# Fitting a minibinder to a nuclear transport factor 2 family protein

The surface our binder covers is a helix bearing both greasy and charged side chains, flanked by loops and strands that offer hydrophobic spots and backbone hydrogen bonds. It belongs to a nuclear transport factor 2 family protein from Mucilaginibacter.

Target sequence: MSKKEQSEVLIAEHFKLLNDHNLKALTQQYATTASISSSEWNGIAIGPAGADQIFHLEFYKSPDAKYLVDNIINNDSTLVVQYDVVGLRDINNGNTRYDLRKCSVFKIDSNLIVNEATYANPLFYHNGN

Starting minibinder, 63 residues: QSNAMFNFKSEEEVFQFAADELKEFAEEVEEAEEVDEEEVAEELEDLLRYLLYAYLFYLQNNQ

The two are predicted to dock like this:
């Protein structure tokens, strides 16, 4: 299996684990020194412990959150994934539902995530809901 | 509409949030007709980790 194919398998599993809210397996995908960042917050989360923090917060706050992959662009060791996160809850506004459009840039080495940078925008729905 | 995760304006707000969540949890356990100690322990661990992580997140975002 090529390095490109291995990375695609890892990231496909990543989104499966996100949708299962499988925190333990999800954190095991991260290298010990992985750096995790997002436009949604300041700073950098580090490694499996950092992933545990970020995803536990999201899953506990938003137990119905789902991750709907739209597009994957693979350039060997770098993958760019565009996806929607639906069913999030806003604890600052009475747990009202909101959805985000996200783009995450993953860097993979030795079948582990070593870098993840996420960029998020609110989803604005037309009449259809 | 700031940070979708949390919008705490002070350490006191984080403490108050934690106190309210713990009080609610305690009331739910007290009102339960039957208590499964193992399930309560797991739920409490999840809640405590959630509250710890919320506080740490606040510190990282409010140097």
């Amino acid at each position: 299996m090529s390095k490109k194919e291995q990375s695609e398998v890892l990231i496909a599993e990543h989104f499966k684990l996100l949708n299962d809210h499988n925190l333990k397996a999800l954190t095991q995908q991260y290298a010990t020194t992985a750096s995790i960042s997002s436009s949604e917050w300041n700073g950098i989360a580090i490694g499996p412990a950092g992933a545990d923090q970020i995803f536990h917060l999201e899953f506990y706050k938003s137990p119905d959150a789902k991750y709907l992959v739209d597009n994957i662009i693979n350039n060997d060791s770098t993958l760019v994934v565009q996806y929607d996160v639906v069913g999030l809850r806003d604890i600052n506004n009475g747990n009202t539902r909101y959805d985000l459009r996200k783009c995450s840039v993953f860097k993979i080495d030795s079948n582990l995530i070593v870098n993840e940078a996420t960029y998020a925008n609110p989803l604005f729905y037309h009449n259809g809901n | 509409q700031s940070n979708a995760m949390f919008n705490f304006k002070s350490e006191e707000e984080v403490f108050q949030f934690a106190a309210d969540e713990l009080k609610e949890f305690a009331e739910e356990v007290e009102e339960a007709e039957e208590v499964d100690e193992e399930e309560v322990a797991e739920e409490l661990e999840d809640l405590l980790r959630y509250l710890l992580y919320a506080y740490l997140f606040y510190l990282q975002n409010n140097q």

The binder's second helix lays D46, L47, R49, Y50, Y53 and F57 along the target helix from D52 to K61. Its N-terminal loop reaches target E40, L57, I91, N92 and Y98, while F17 of its first helix meets target I91.

All structures and binding outcomes here are computed, not measured. Substitutions are always in the binder, and each mutant is compared with the current lead, initially the starting design.

## 1. A4L/Y53N

Is there any binding benefit from A4L/Y53N?

Prediction: None, it is a liability.

Binder Y53 hydrogen-bonds to target D52 and lies against D52, Q53, H56 and L57. Asparagine bonds to target Q53 and H56 but loses D52. In the binder's loop, L4 trades a backbone hydrogen bond to target Y98 for packing. The missing ring is a plausible cause, though either substitution could contribute.

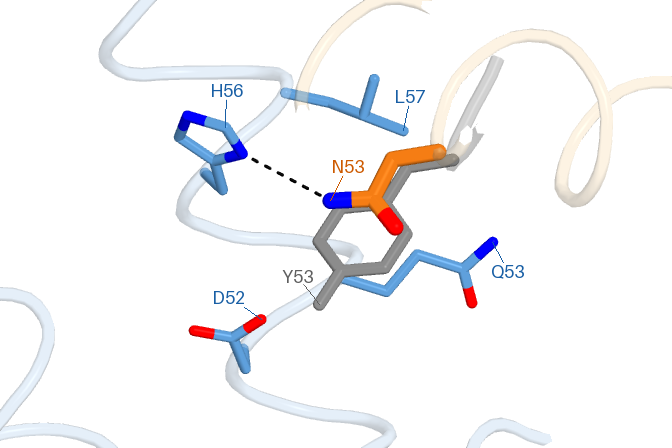
Y53N beside target D52, Q53, H56 and L57, with the old side chain gray, the new one orange and target residues blue. These views use one predicted model apiece and draw its polar contacts as dashes; only those that persist from model to model count as bonds in the text.

## 2. N3H/F17M/R49S

With N3H/F17M/R49S, is binding tightened or loosened?

Prediction: Greatly loosened, by the look of it.

In the lead, binder N3 bonds to the backbone of target E40, F17 rests on target I91, and R49 forms a salt bridge with target D52. Serine has neither the charge nor the reach for that bridge. The mutant cannot be placed reliably, so its contacts are unknown.

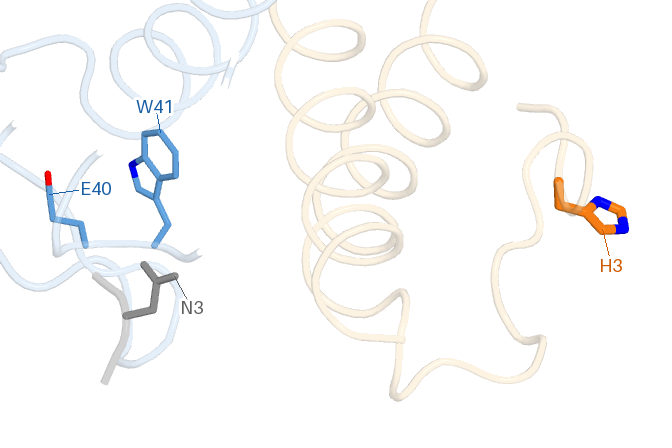
N3H near target E40 and W41, with the mutant overlaid on the earlier pose.

## 3. S2F/M5Q/A54V

What is the binding consequence of S2F/M5Q/A54V?

Prediction: Enhanced binding, and this becomes the current lead.

Binder S2 has no lasting partner, whereas F2 reaches target L100 and P122. Position 5 moves from target L57 to K61, which binder F6 also picks up. On the second helix, V54 settles against target L57, which alanine only grazes. Added hydrophobic contact may explain the gain, but no substitution is tested alone.

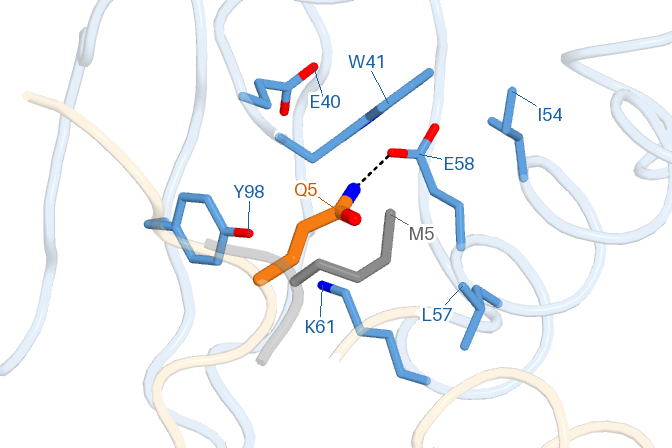
M5Q among target residues including L57, E58 and K61.

## 4. L47Y/Q60G

Is L47Y/Q60G a stronger binder than the current lead?

Prediction: No, much weaker.

Binder L47 leans on target Y60, and binder Q60 hydrogen-bonds to the backbone of target N42. Tyrosine demands more room, while glycine removes the bonding side chain and tends to destabilize helices. Either might hurt, but no dependable pose emerges.

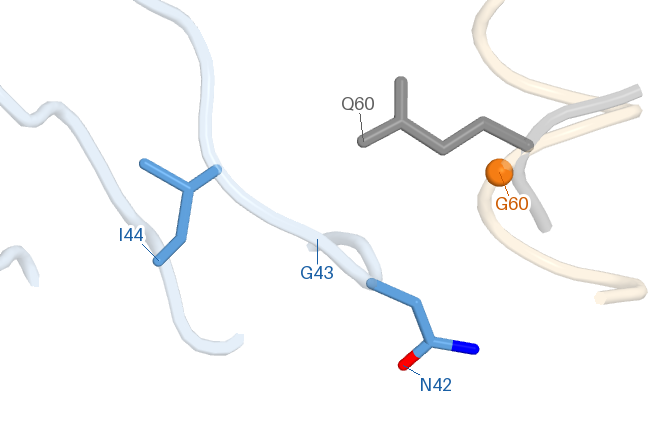
Q60G beside target N42, G43 and I44.

## 5. Q1N/A4G

Can you tell how binding shifts, if at all, with Q1N/A4G?

Prediction: It shifts upward, and both substitutions are carried forward.

Binder A4 by now only brushes target D90; G4 makes a backbone hydrogen bond to target N92 as binder N7 gives up its own. Position 1, previously free, skims target E40. Binder Q5 moves from target K61 to I91, and binder E21 forms a salt bridge with that lysine. Glycine's flexibility may permit this rearrangement, though its effect is not isolated.

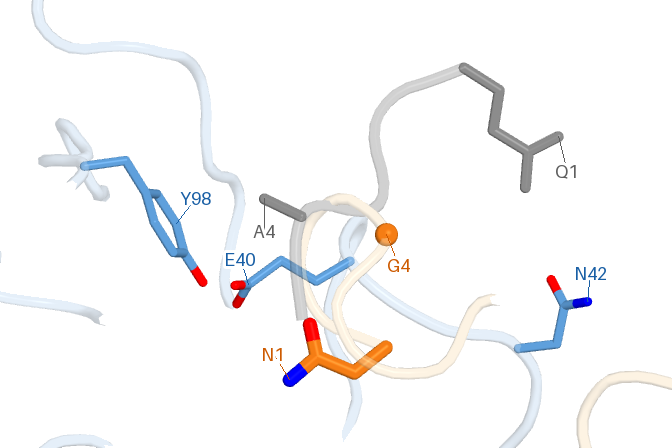
A4G and Q1N with target E40, N42 and Y98.

## 6. F2Y/Y50A/Y53M

Does F2Y/Y50A/Y53M bring any binding benefit?

Prediction: None, it is a severe liability.

Binder F2 now nestles among target W41, I54 and L57, where an added hydroxyl may be hard to accommodate. Binder Y50 covers target L57, Y60 and K61, and Y53 bonds to target D52. Removing both helix rings probably strips away much packing, although the mutant's placement is uncertain.

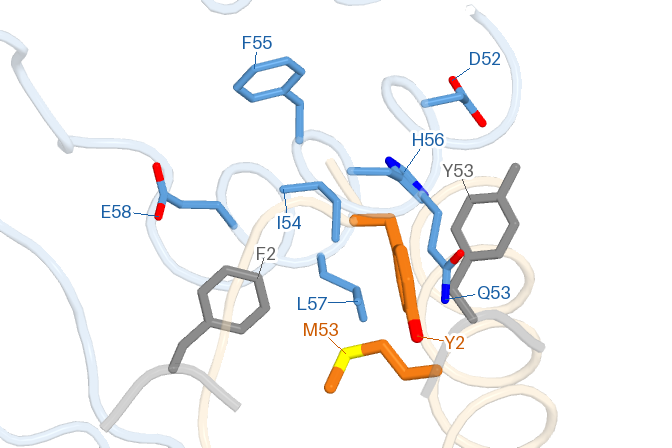
F2Y and Y53M along target D52 through E58, with the mutant overlaid on the earlier pose.

## 7. Q5Y/F17W/F57W

Does Q5Y/F17W/F57W tighten or loosen binding?

Prediction: It appears to loosen it sharply.

Binder Q5 touches target I91 and hydrogen-bonds to N92 and Y98; tyrosine turns instead to target E40, W41 and L57. Binder W17 retains target I91, while W57 keeps target W41 but loses L57. Binder Y53 also leaves that leucine, and G4 loses its bond to target N92. The larger rings seem to disturb the fit.

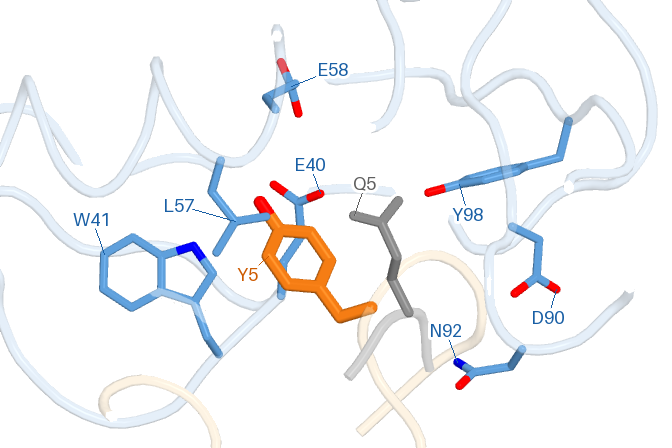
Q5Y among target residues including E40, W41, L57, N92 and Y98.

## 8. N3W/Q5V/Y53N

How would you sum up the effect of N3W/Q5V/Y53N?

Prediction: Greatly reduced binding.

Binder W3 gains packing against target E40, but V5, lying against target K61 and I91, loses the hydrogen bonds of Q5. Asparagine at binder position 53 again gives up target D52, and binder D46 lets go of target H56. The new packing apparently cannot repay these losses.

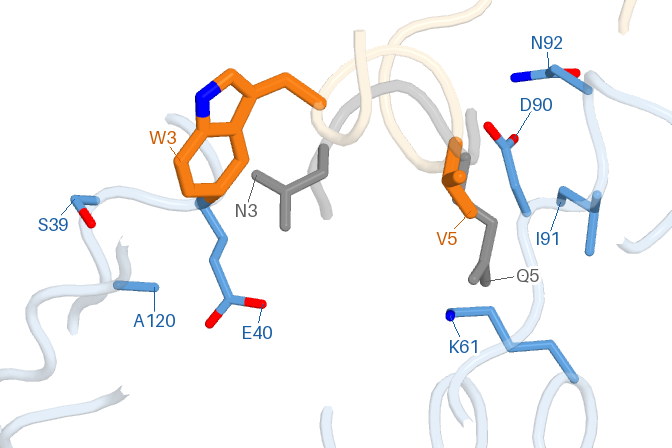
Q5V and N3W with target residues including E40, K61, I91 and N92.

## 9. N1Q/E30A

Does N1Q/E30A bind more strongly than the current lead?

Prediction: No, far more weakly.

Position 1 merely exchanges a glancing touch on target E40 for one on S39, and position 30, in the first helix, has no steady partner either way. Elsewhere, binder G4 and D46 lose backbone hydrogen bonds to target N92 and H56. The substituted residues' own contacts do not explain so large a drop.

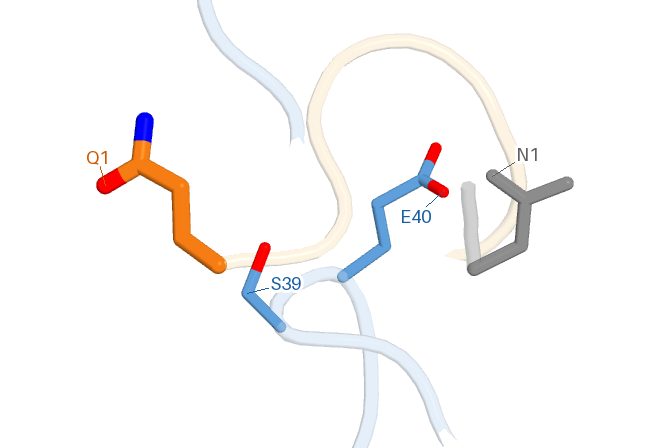
N1Q near target S39 and E40, with the old binder overlaid on the new pose.

## 10. F8D/V54L

Which way, if any, does binding shift with F8D/V54L?

Prediction: It shifts steeply downward.

Binder L54 meets target L57 more fully than valine does, while D8 loses a faint touch on target N92. The links from binder E21 to target K61 and from R49 to target H56, a salt bridge and a hydrogen bond, disappear. Perhaps F8 supports the binder's own fold; the contacts leave the cause open.

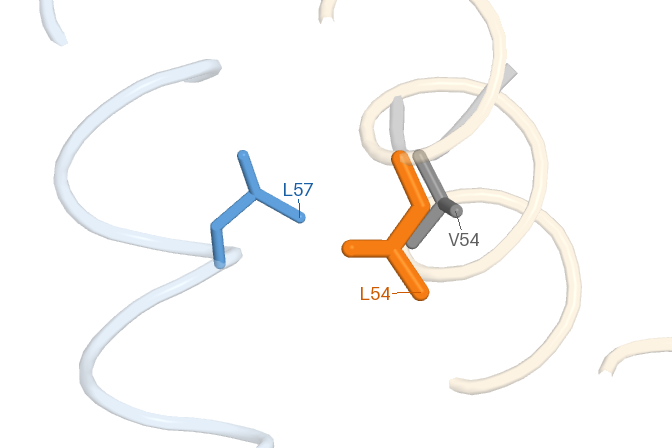
V54L beside target L57.

## 11. F17L/Q60R

Is anything gained in binding from F17L/Q60R?

Prediction: Nothing, and the cost is heavy.

Binder L17 scarcely reaches target I91, where phenylalanine sits snugly. Binder R60 abandons glutamine's hydrogen bond to the target N42 backbone and only grazes I44. The pose shifts, and binder G4 loses its bond to target N92, suggesting that these outlying contacts help position the whole binder.

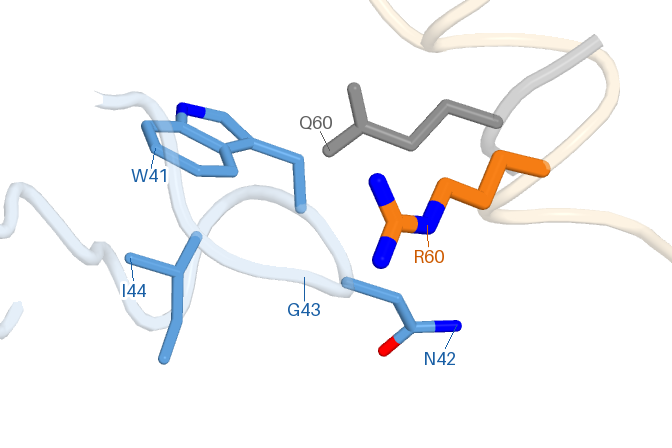
Q60R near target W41, N42, G43 and I44.

## 12. D46L/Y53L

With D46L/Y53L, is the hold on the target tighter or looser?

Prediction: Much looser, it seems.

Binder D46 lies against target H56 and Y60, whereas leucine just skims the tyrosine. Binder L53 retains target H56 and L57 but loses D52 and Q53, and binder R49 loses its salt bridge to target D52. Hydrophobic side chains alone seem a poor match for this partly polar stretch.

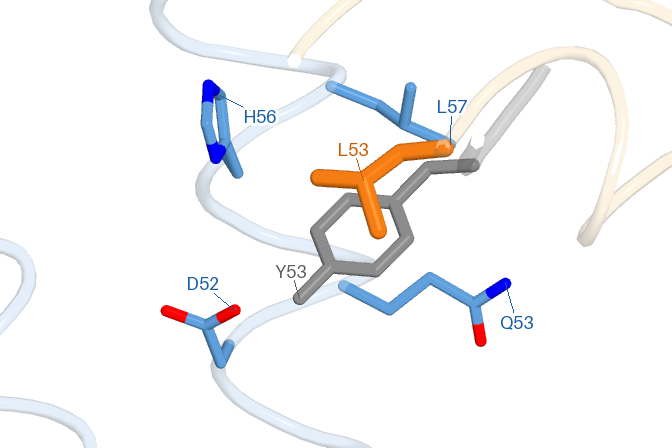
Y53L with target D52, Q53, H56 and L57.

## 13. N7D/F17I

What does N7D/F17I mean for binding?

Prediction: Sharply reduced binding.

Binder N7 only brushes target N92, while F17 rests against target I91. Aspartate adds charge to an already acidic binder, and isoleucine may lack the ring's reach. Without a trustworthy pose, both explanations remain conjecture.

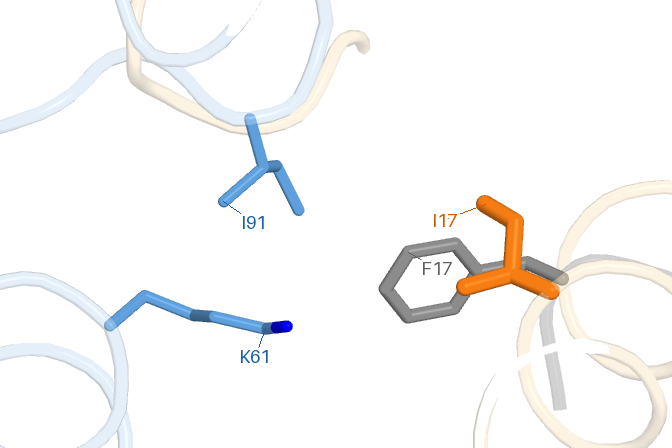
F17I near target K61 and I91, with the mutant overlaid on the earlier pose.

## 14. E38D/N61Q

Is E38D/N61Q a stronger binder than the current lead?

Prediction: Yes, stronger, and it takes over as lead.

Binder Q61 preserves asparagine's hydrogen bond to the target N42 backbone and adds packing against W41, plausibly through its extra methylene. Position 38 has no steady contact but could act indirectly. In the binder's loop, N3 gains a backbone bond with target E40 and Q5 bonds to target D90, although binder E21 and Y50 release target K61.

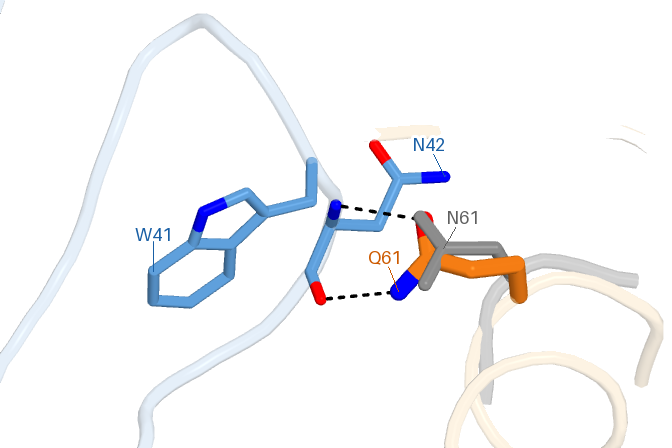
N61Q beside target W41 and N42.

## 15. L47M/Y53R

How does binding move, if at all, with L47M/Y53R?

Prediction: It moves far downward.

Arginine might seem a natural partner for target D52, but it replaces a ring that also covers target Q53, H56 and L57, and it puts positive charge near binder R49. Methionine meanwhile alters the contact offered to target Y60. No reliable pose is available to test these ideas.

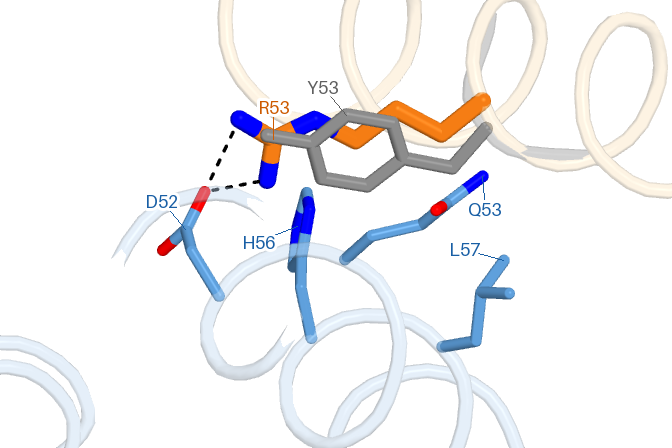
Y53R with target D52, Q53, H56 and L57.

## 16. L47F/Y53Q

Does binding benefit from L47F/Y53Q?

Prediction: No, the pair is a serious liability.

Binder F47 keeps leucine's contact with target Y60. The new glutamine hydrogen-bonds to target D52, Q53 and H56, yet leaves L57, and binder N3 loses its backbone bond to target E40. Hydrogen bonds may be no replacement for tyrosine's broad face, though L47F could share the blame.

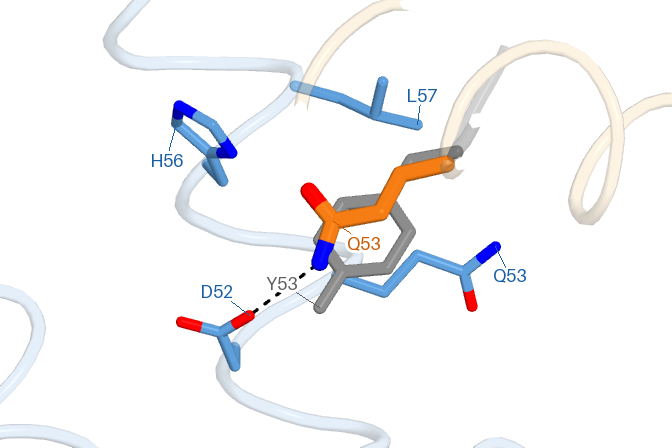
Y53Q with target D52, Q53, H56 and L57.

## 17. D46H/L56Y/F57I

Is binding tightened or loosened by D46H/L56Y/F57I?

Prediction: Loosened a great deal, by all appearances.

In the lead, binder D46 fits against target H56 and Y60, L56 hardly reaches target Q53, and F57 spans target W41 and L57. Histidine may crowd its site and isoleucine may fall short, but the mutant has no credible pose to inspect.

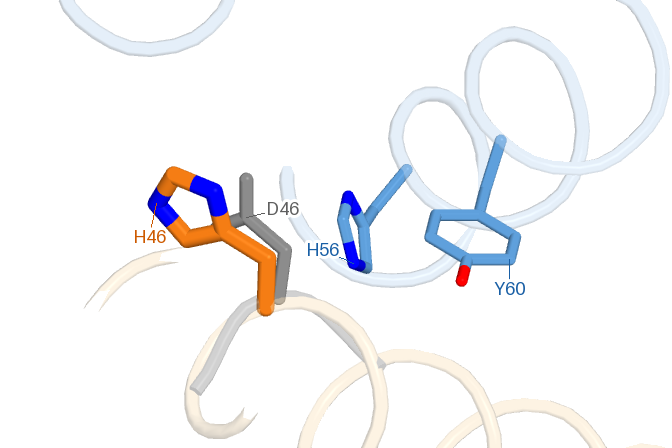
D46H near target H56 and Y60, with the mutant overlaid on the earlier pose.

## 18. F2L/F57W

What, in brief, does F2L/F57W do to binding?

Prediction: It reduces binding.

Binder F2 contacts target W41, I54, L57 and E58, with a backbone bond to E40. Leucine leaves that patch to lie against target E40 and A120, and binder N3 and G4 lose their backbone bonds. Binder W57 keeps phenylalanine's partners, target W41 and L57, so the loop is the likelier cause.

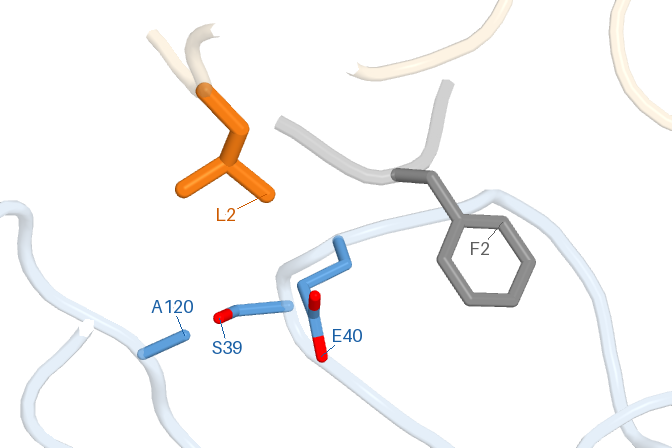
F2L near target S39, E40 and A120, with the old binder overlaid on the new pose.

## What this target wants

The best design is mutant 14, which carries Q1N/S2F/A4G/M5Q/E38D/A54V/N61Q. It is predicted to bind far better than the start, with a confidently modelled interface.

Final sequence: NFNGQFNFKSEEEVFQFAADELKEFAEEVEEAEEVDEDEVAEELEDLLRYLLYVYLFYLQQNQ

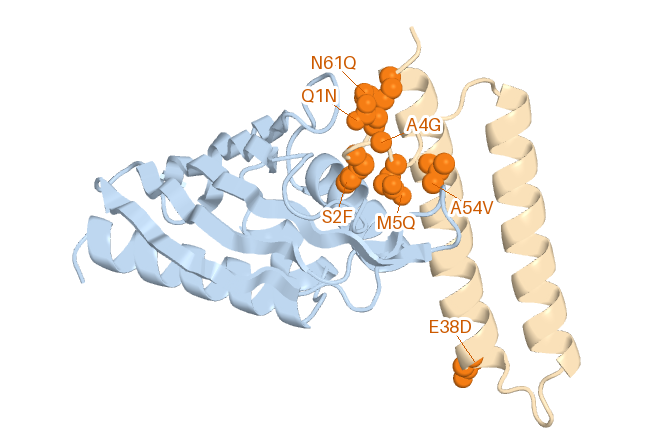
The final complex, with the target pale blue, the binder pale orange and side chains that differ from the start as orange spheres.

Along the binder's second helix, the predictions favor aromatic packing bordered by polar contacts. Binder Y50, Y53, V54 and F57 gather around target L57. Binder Y53 and R49 offer target D52 a hydroxyl and a positive charge, D46 and L47 meet target Y60, and Q61 brings an amide to target W41 and N42.

In the binder's loop, they favor phenylalanine at position 2 for the target W41/I54/L57 patch, followed by N3, G4 and Q5, which hydrogen-bond to target E40, N92 and D90 respectively. Binder F6 and F17 supply rings for target I91.

They disfavor every mutant tried that replaces binder Y53, F17, F57, F2, D46, L47 or Q60. Because substitutions always come in company, these are patterns and cannot fix the blame on one position. Still, the predictions argue against trading interface rings for smaller or more flexible side chains, enlarging rings that already fit, or giving up the polar contacts to target D52 and N42.